The target was a bacterial TIM barrel protein.

Target sequence: MKLGIAIAPKEALPSAFVVFRDDIETSMKKAHDMGFDGVELALLDSSQIKVEAVGDLCQKFHLDIPMISSGQVYAQGSLCFSSPDKEVRDEAIACIKTLIDLAERFGSMVNIGRVRGPIEPNEPYEISENRFLDSLDVVAQYAAPKGVVIAVEPVNRYELNFINRVDEAFKVISKLSRPNIKIMPDTFHMNIEESSIEATFLNYKDYIVYIHFADSNRLAPGMGHLNFPNIINVLKTAGYEGYVTAEILPHPTPDEAAMRAAKYLKTLLT

Starting nanobody, numbered sequentially along its chain: QVQLVESGGGLVQAEGSLRLSCLVSGDLFSTGTVGWYRQAPGKQREFVARITGKGSIVYADSVRGRFTISKDNSKKTLYLQMGSLQPEDTAVYYCRLRKKDSYWGQGTQVTVSS

This is the structural model for those sequences.
Amino acid sequence: MKLGIAIAPKEALPSAFVVFRDDIETSMKKAHDMGFDGVELALLDSSQIKVEAVGDLCQKFHLDIPMISSGQVYAQGSLCFSSPDKEVRDEAIACIKTLIDLAERFGSMVNIGRVRGPIEPNEPYEISENRFLDSLDVVAQYAAPKGVVIAVEPVNRYELNFINRVDEAFKVISKLSRPNIKIMPDTFHMNIEESSIEATFLNYKDYIVYIHFADSNRLAPGMGHLNFPNIINVLKTAGYEGYVTAEILPHPTPDEAAMRAAKYLKTLLT
Amino acid sequence: QVQLVESGGGLVQAEGSLRLSCLVSGDLFSTGTVGWYRQAPGKQREFVARITGKGSIVYADSVRGRFTISKDNSKKTLYLQMGSLQPEDTAVYYCRLRKKDSYWGQGTQVTVSS
Repeated sequence: MKLGIAIAPKEALPSAFVVFRDDIETSMKKAHDMGFDGVELALLDSSQIKVEAVGDLCQKFHLDIPMISSGQVYAQGSLCFSSPDKEVRDEAIACIKTLIDLAERFGSMVNIGRVRGPIEPNEPYEISENRFLDSLDVVAQYAAPKGVVIAVEPVNRYELNFINRVDEAFKVISKLSRPNIKIMPDTFHMNIEESSIEATFLNYKDYIVYIHFADSNRLAPGMGHLNFPNIINVLKTAGYEGYVTAEILPHPTPDEAAMRAAKYLKTLLT
Repeated sequence: QVQLVESGGGLVQAEGSLRLSCLVSGDLFSTGTVGWYRQAPGKQREFVARITGKGSIVYADSVRGRFTISKDNSKKTLYLQMGSLQPEDTAVYYCRLRKKDSYWGQGTQVTVSS
């Protein structure tokens, strides 16, 4: 397993949920110095970064970019895949396609979290779900010849009313014939929604390609009460060789949060 | 008060070009997200292109490579240079400014004849 940390460029929206929000070089240097293997980039679209410059920094600091996260796409005026407004769905799709192009360049995946949108009130569940599926199908089709995996992230019921558990994500994505659509769980959300974090990792091991780590209080792993030694042991038993990425609150400071996550997790991963 | 006024629409032959302009009043132009949307008869309004206050540009696939969005902050004007126009580009084109609130123009008609 490899260790990642979520970062965003300085230009990112204030709502971007990441540990480092410095300029990209400063953030990547910190990740390198703390012993992370890669960085997750939270982007609105590909123009928020200089692709060649970030590629050079990856070589300089020996960092992968395993994931480009799309949370800022939703934050930009509630752009989402389930919207009843075609113009909103079209803009969300266009933004995600720029992230897919970037992911091809770095060998990254692209996540679909909040950008999937809610189940809309005052309509049947299936109507909102079908708009999401149509949008997801478009981006998955675009991603396939580029070798890019689309990872759907279940989030807890307090943040979104659609796809709260891994089994729900599996049922929804199974309605599409797209082998490049997979699942990425987050241990903070799983603690709220799953009856067993460990059983979920075992039961869905063939569909889980990326994992967010956060403790029960969304602080660095080791600062809450989740049993990360057991979770990591179950992931090893499942044969998971991918990234576990800290997406955590930057408390007490971004640097301290990142350092605590790295020190705690590196001992468990080795 | 934010007002958006589109101009530059008209009738053009297929493979032709047009340049749309949108004059935006008020102080939000340079920091807001400004974009073009279009609505063909009997269809929902669809996204064409947008540029953020920090200069980030995104195009719909149907226009990428044919259309160019730009803005001039000193003139508070948004532009859409449309090339290689086809009959399916026929629509009313709307200018939008979005920040906390969303503001729309009244639209300009573009008609592409074969």

All structures and binding effects described here came from computation, and none was measured.

## Variant 1: K54->D

Predicted affinity for the target after K54->D was greatly reduced. In the starting design, K54 in the binder's CDR2 lay against target E11, whereas the variant could not be placed reliably on the target. A carboxylate near E11 may have been unfavorable in this version of the loop, although charge alone was not established as the cause. The starting design remained the running best.

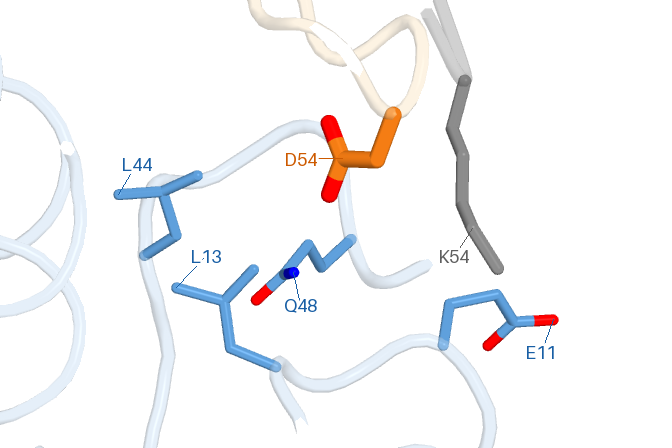
Binder K54->D, with the old side chain in gray, the new one in orange, and target E11, L13, L44 and Q48 in blue. In every panel, a dashed line is a polar contact in that particular model; only those that persist from model to model count as bonds in the text.

## Variant 2: T52->K + S56->G + V58->L

With T52->K + S56->G + V58->L introduced, the computed affinity fell sharply. Within CDR2, T52 had grazed target L44 and Q76, S56 had hydrogen-bonded to target D45 and S47, and V58 had rested against target D45, A94 and C95. No dependable complex emerged, and the loss could not be assigned to any one replacement.

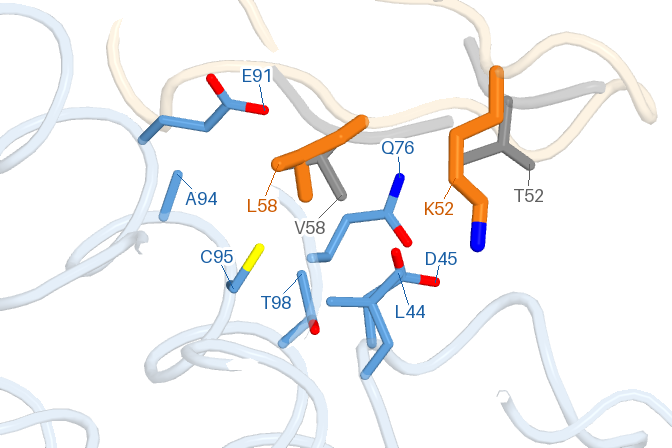
Binder V58->L and T52->K, with target L44, D45, Q76, A94 and C95.

## Variant 3: K54->Y

For the K54->Y variant, the modelled affinity declined steeply. The lysine beside target E11 gave way to a neutral aromatic residue, and the binding mode became uncertain. The stiffer, bulkier side chain may have fitted this site poorly.

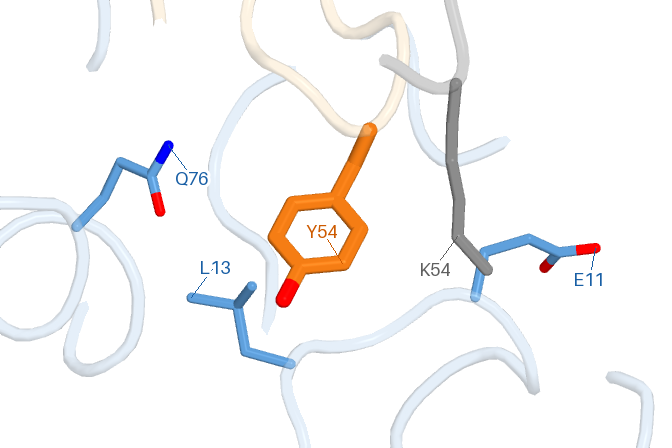
Binder K54->Y, with target E11, L13 and Q76.

## Variant 4: S56->D

In comparison to the running best, the binder carrying S56->D showed a large loss of predicted affinity. The serine had hydrogen-bonded to target D45 and S47, but no reliable arrangement was found with aspartate. Both its extra size and a negative charge near target D45 were plausible liabilities.

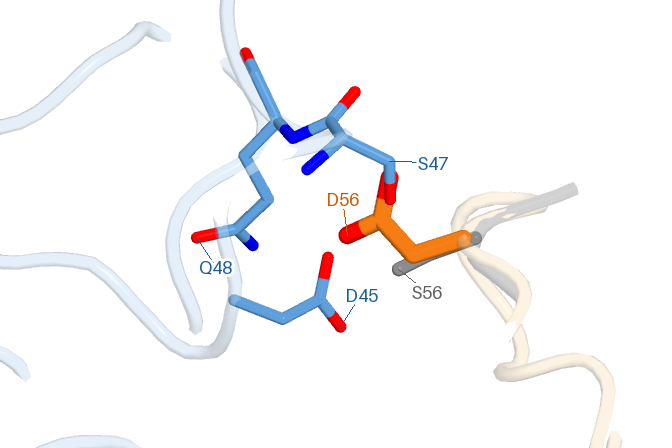
Binder S56->D, laid onto the earlier design's pose beside target D45, S47 and Q48.

## Variant 5: K54->D + S56->G

The pair K54->D + S56->G was expected to weaken the complex considerably. It reversed the charge beside target E11 and removed the hydroxyl near target D45 and S47, and the new contacts could not be determined. Glycine therefore did not rescue K54->D in the starting sequence.

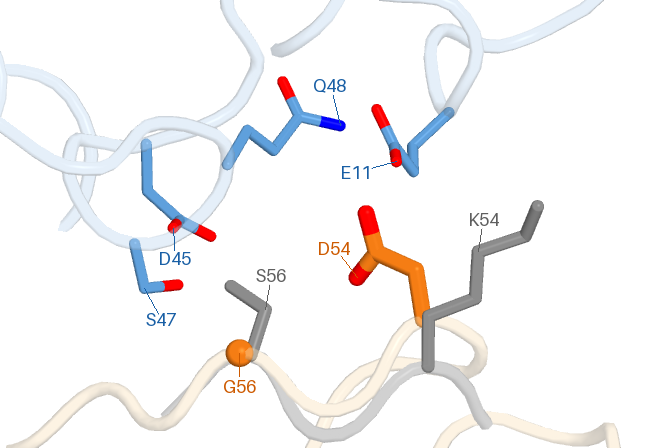
Binder K54->D + S56->G, superimposed on the earlier pose with target E11, D45, S47 and Q48.

## Variant 6: K54->H + S56->H + R96->N

Due to K54->H + S56->H + R96->N, the modelled interaction was severely undermined. Imidazole rings replaced the CDR2 side chains that had met target E11, D45 and S47, while R96 in CDR3 had made no consistent contact. Crowding at binder position 56 was possible, but with three replacements and no trustworthy structure, the cause stayed open.

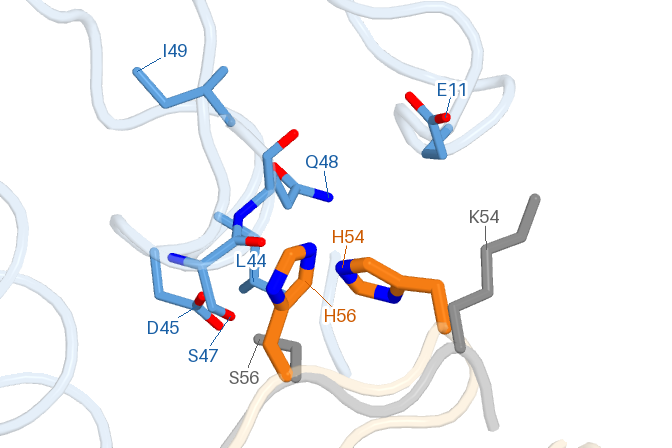
Binder S56->H and K54->H, laid onto the earlier pose with target E11, D45, S47 and Q48.

## Variant 7: S56->T

After S56->T, predicted affinity for the target was much lower. Threonine retained a hydroxyl that could in principle have bonded to target D45 and S47 as serine had, yet the binder found no well-defined position. This suggested that the site tolerated an added methyl branch poorly.

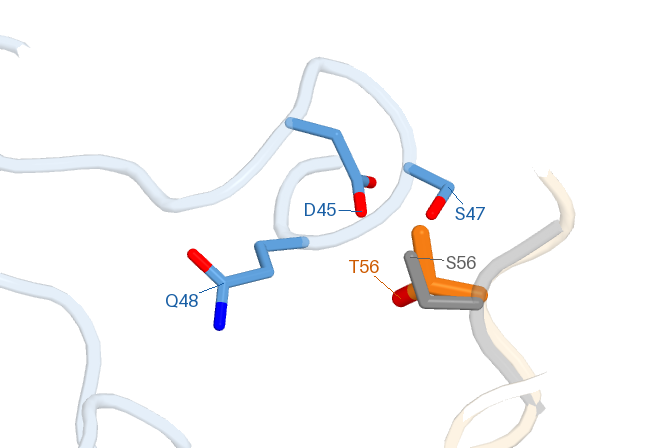
Binder S56->T, superimposed on the earlier pose near target D45, S47 and Q48.

## Variant 8: S56->N + V58->N + Y59->V

With S56->N + V58->N + Y59->V introduced into CDR2, the computed affinity dropped heavily. Binder position 56 grew, a polar amide replaced the valine against target A94 and C95, and the tyrosine that had brushed target A94 was lost. The complex was too uncertain to interpret, although burying an amide on a nonpolar patch would generally be costly.

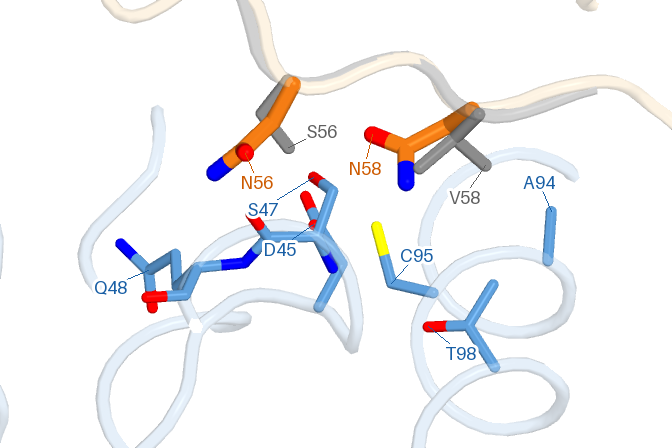
Binder V58->N and S56->N, laid onto the earlier pose with target D45, S47, A94 and C95.

## Variant 9: V58->P

For the V58->P variant, the predicted affinity declined markedly. Valine had sat against target D45, A94 and C95, whereas proline gave no credible binding mode. Proline restricts the backbone and lacks an amide hydrogen, so it may have distorted the end of CDR2. The starting design was still the running best.

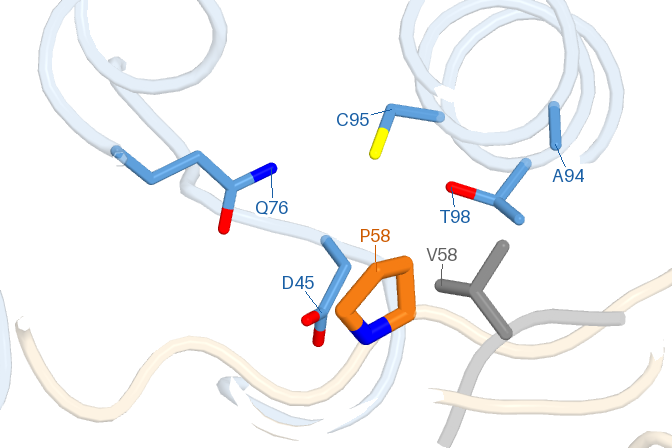
Binder V58->P, with target D45, A94, C95 and T98.

## Variant 10: G53->S + V58->L

Compared with the running best, the binder carrying G53->S + V58->L showed a gain in predicted affinity. Leucine kept the packing against target A94 and C95 but dropped valine's contact with target D45, perhaps matching nonpolar surfaces better while leaving the carboxylate free. Position 53 in CDR2 made no persistent contact before or after, although serine could have influenced the loop's shape. Both replacements were carried forward.

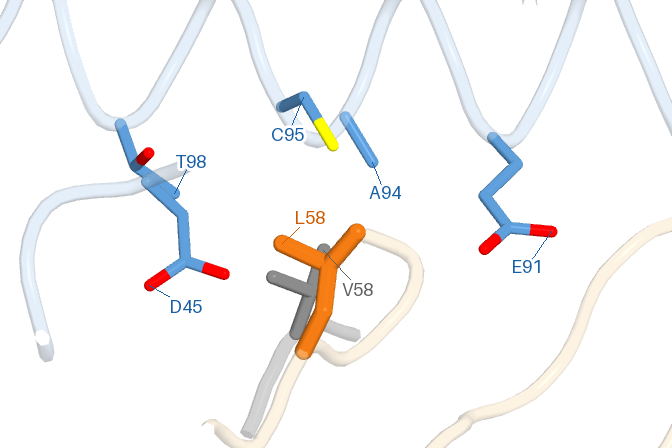
Binder V58->L, with target D45, E91, A94, C95 and T98.

## Variant 11: S56->G

On this new background, S56->G was expected to strengthen the complex. The hydrogen bonds to target D45 and S47 gave way to a glancing contact with S47, while binder D61 gained packing against target K97. Glycine may have let the loop settle in a way that outweighed the lost bonds. Its presence in the unsuccessful variants 2 and 5 showed how a combination could conceal a useful replacement. G56 was retained.

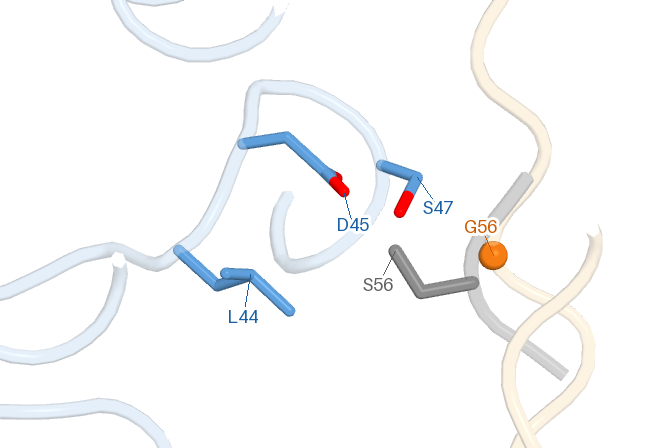
Binder S56->G, with target L44, D45 and S47.

## Variant 12: R50->K

Due to R50->K, the predicted interaction was badly undermined. R50 in CDR2 had formed salt bridges with target D45 and E91, and the lysine variant could not be positioned with confidence. Since the charge was conserved, the reach and broad hydrogen-bonding surface of arginine probably mattered for engaging both carboxylates. R50 was kept.

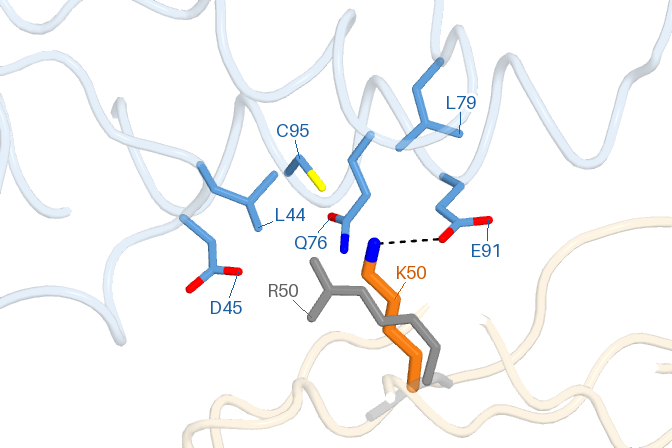
Binder R50->K, with target D45, Q76, L79 and E91.

## Variant 13: T33->I + L58->V

Computed affinity for the target after T33->I + L58->V was reduced. Position 33 in CDR1 only skimmed target Q76 with either side chain. Valine added target D45 and T98 to leucine's contacts with A94 and C95, and binder R98 gained a hydrogen bond to the backbone of target Q76. These additions did not explain the loss, though valine may again have matched the patch less well. Neither replacement was adopted.

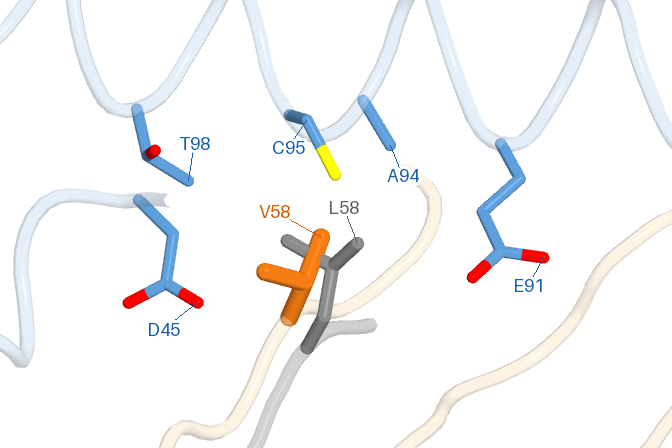
Binder L58->V, with target D45, A94, C95 and T98.

## Variant 14: V34->I + K54->D + I57->T

With V34->I + K54->D + I57->T introduced, the modelled affinity rose. Position 34 in CDR1 had no regular target contact in either form, position 57 in CDR2 lost a faint contact with target S47, and binder D61 lost its packing against target K97. Binder K54 had by then ceased to engage the target, and D54 only grazed target E11.

The contacts offered no clear reason for the gain. The altered CDR2 may have made aspartate more tolerable than in variants 1 and 5, or the accompanying replacements may have compensated for it. All three entered the running best.

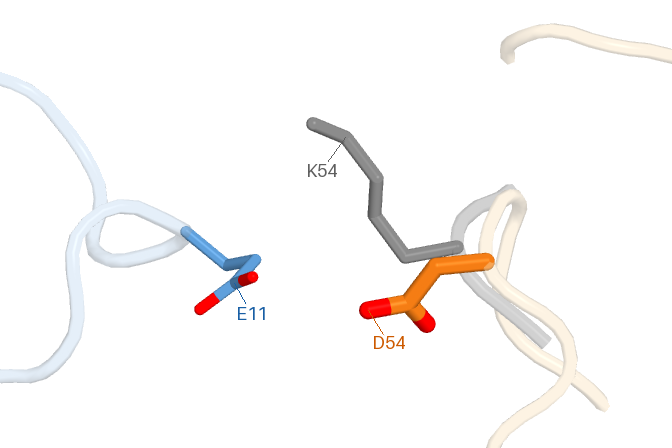
Binder K54->D, with target E11.

## Variant 15: S53->G + L58->V

For the S53->G + L58->V variant, the predicted affinity declined sharply. Binder position 53 still made no stable contact, valine again touched target D45 and T98 as well as A94 and C95, and binder R50 gained packing against target E91. This reversal of variant 10 supported the value of S53 and L58 together without separating their contributions, and both were kept.

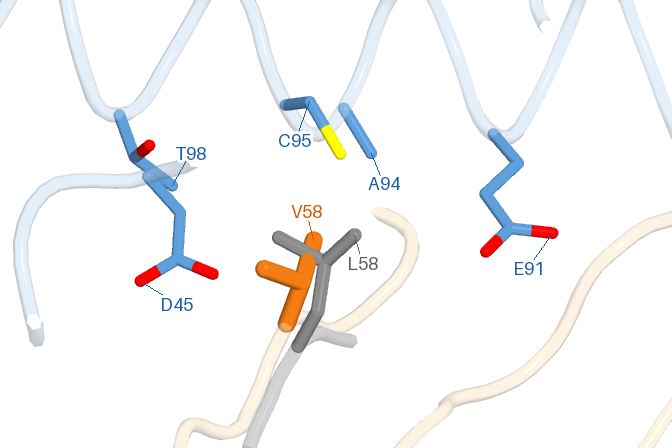
Binder L58->V, with target D45, E91, A94, C95 and T98.

## Variant 16: R50->I + T52->N + D54->F

Relative to the running best, the binder carrying R50->I + T52->N + D54->F showed a large loss of computed affinity. No reliable complex was obtained. Binder T52 and D54 had made only marginal contact with target L44 and E11, respectively, whereas R50 had bridged target D45 and E91. Losing those salt bridges was a likely contributor, in line with variant 12, though it was not isolated here. The replacements were discarded.

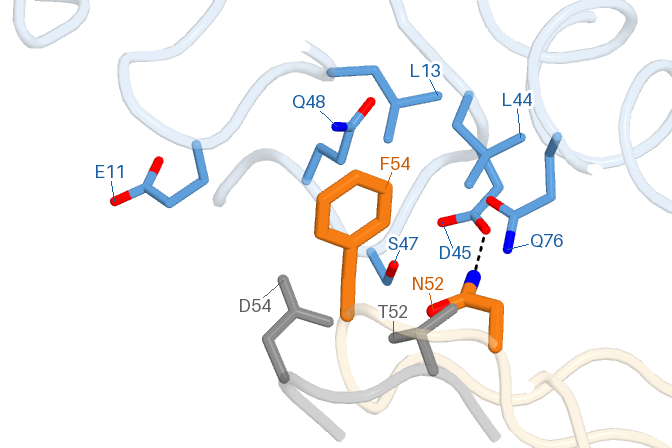
Binder D54->F and T52->N, with target E11, L13, L44, D45 and Q76.

## The best design and the target's preferences

Variant 14 was the best overall, with a confidently modelled interface and predicted binding far better than at the start. It carried V34->I + G53->S + K54->D + S56->G + I57->T + V58->L.

Final sequence: QVQLVESGGGLVQAEGSLRLSCLVSGDLFSTGTIGWYRQAPGKQREFVARITSDGGTLYADSVRGRFTISKDNSKKTLYLQMGSLQPEDTAVYYCRLRKKDSYWGQGTQVTVSS

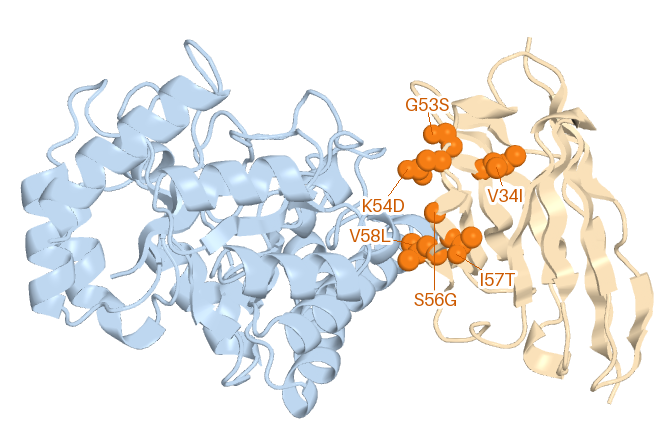
The whole final complex, with the target in pale blue, the binder in pale orange, and side chains that differ from the start as orange spheres.

The predictions favored a binder that complemented the target's charges, with much of the contact supplied by the framework. Binder Y37 lay against target E87 and hydrogen-bonded to target E91, binder Q44 met target K86, and the aromatic binder F47 covered target D90, E91 and A94. Binder R45, E46, D61 and R98 formed salt bridges with target E87, K86, K97 and E91, respectively. These positions were never varied, so their importance was inferred from the structure alone.

Within CDR2, the predictions favored arginine at 50 to span target D45 and E91, leucine at 58 against target A94 and C95 in company with serine at 53, and glycine at 56. They disfavored even the conservative lysine at 50, aspartate or threonine at 56, and proline at 58, and both combinations restoring valine at 58 fared worse despite added contacts. Position 54 depended on context: tyrosine and aspartate were disfavored in the starting loop, and aspartate was accepted only alongside other replacements.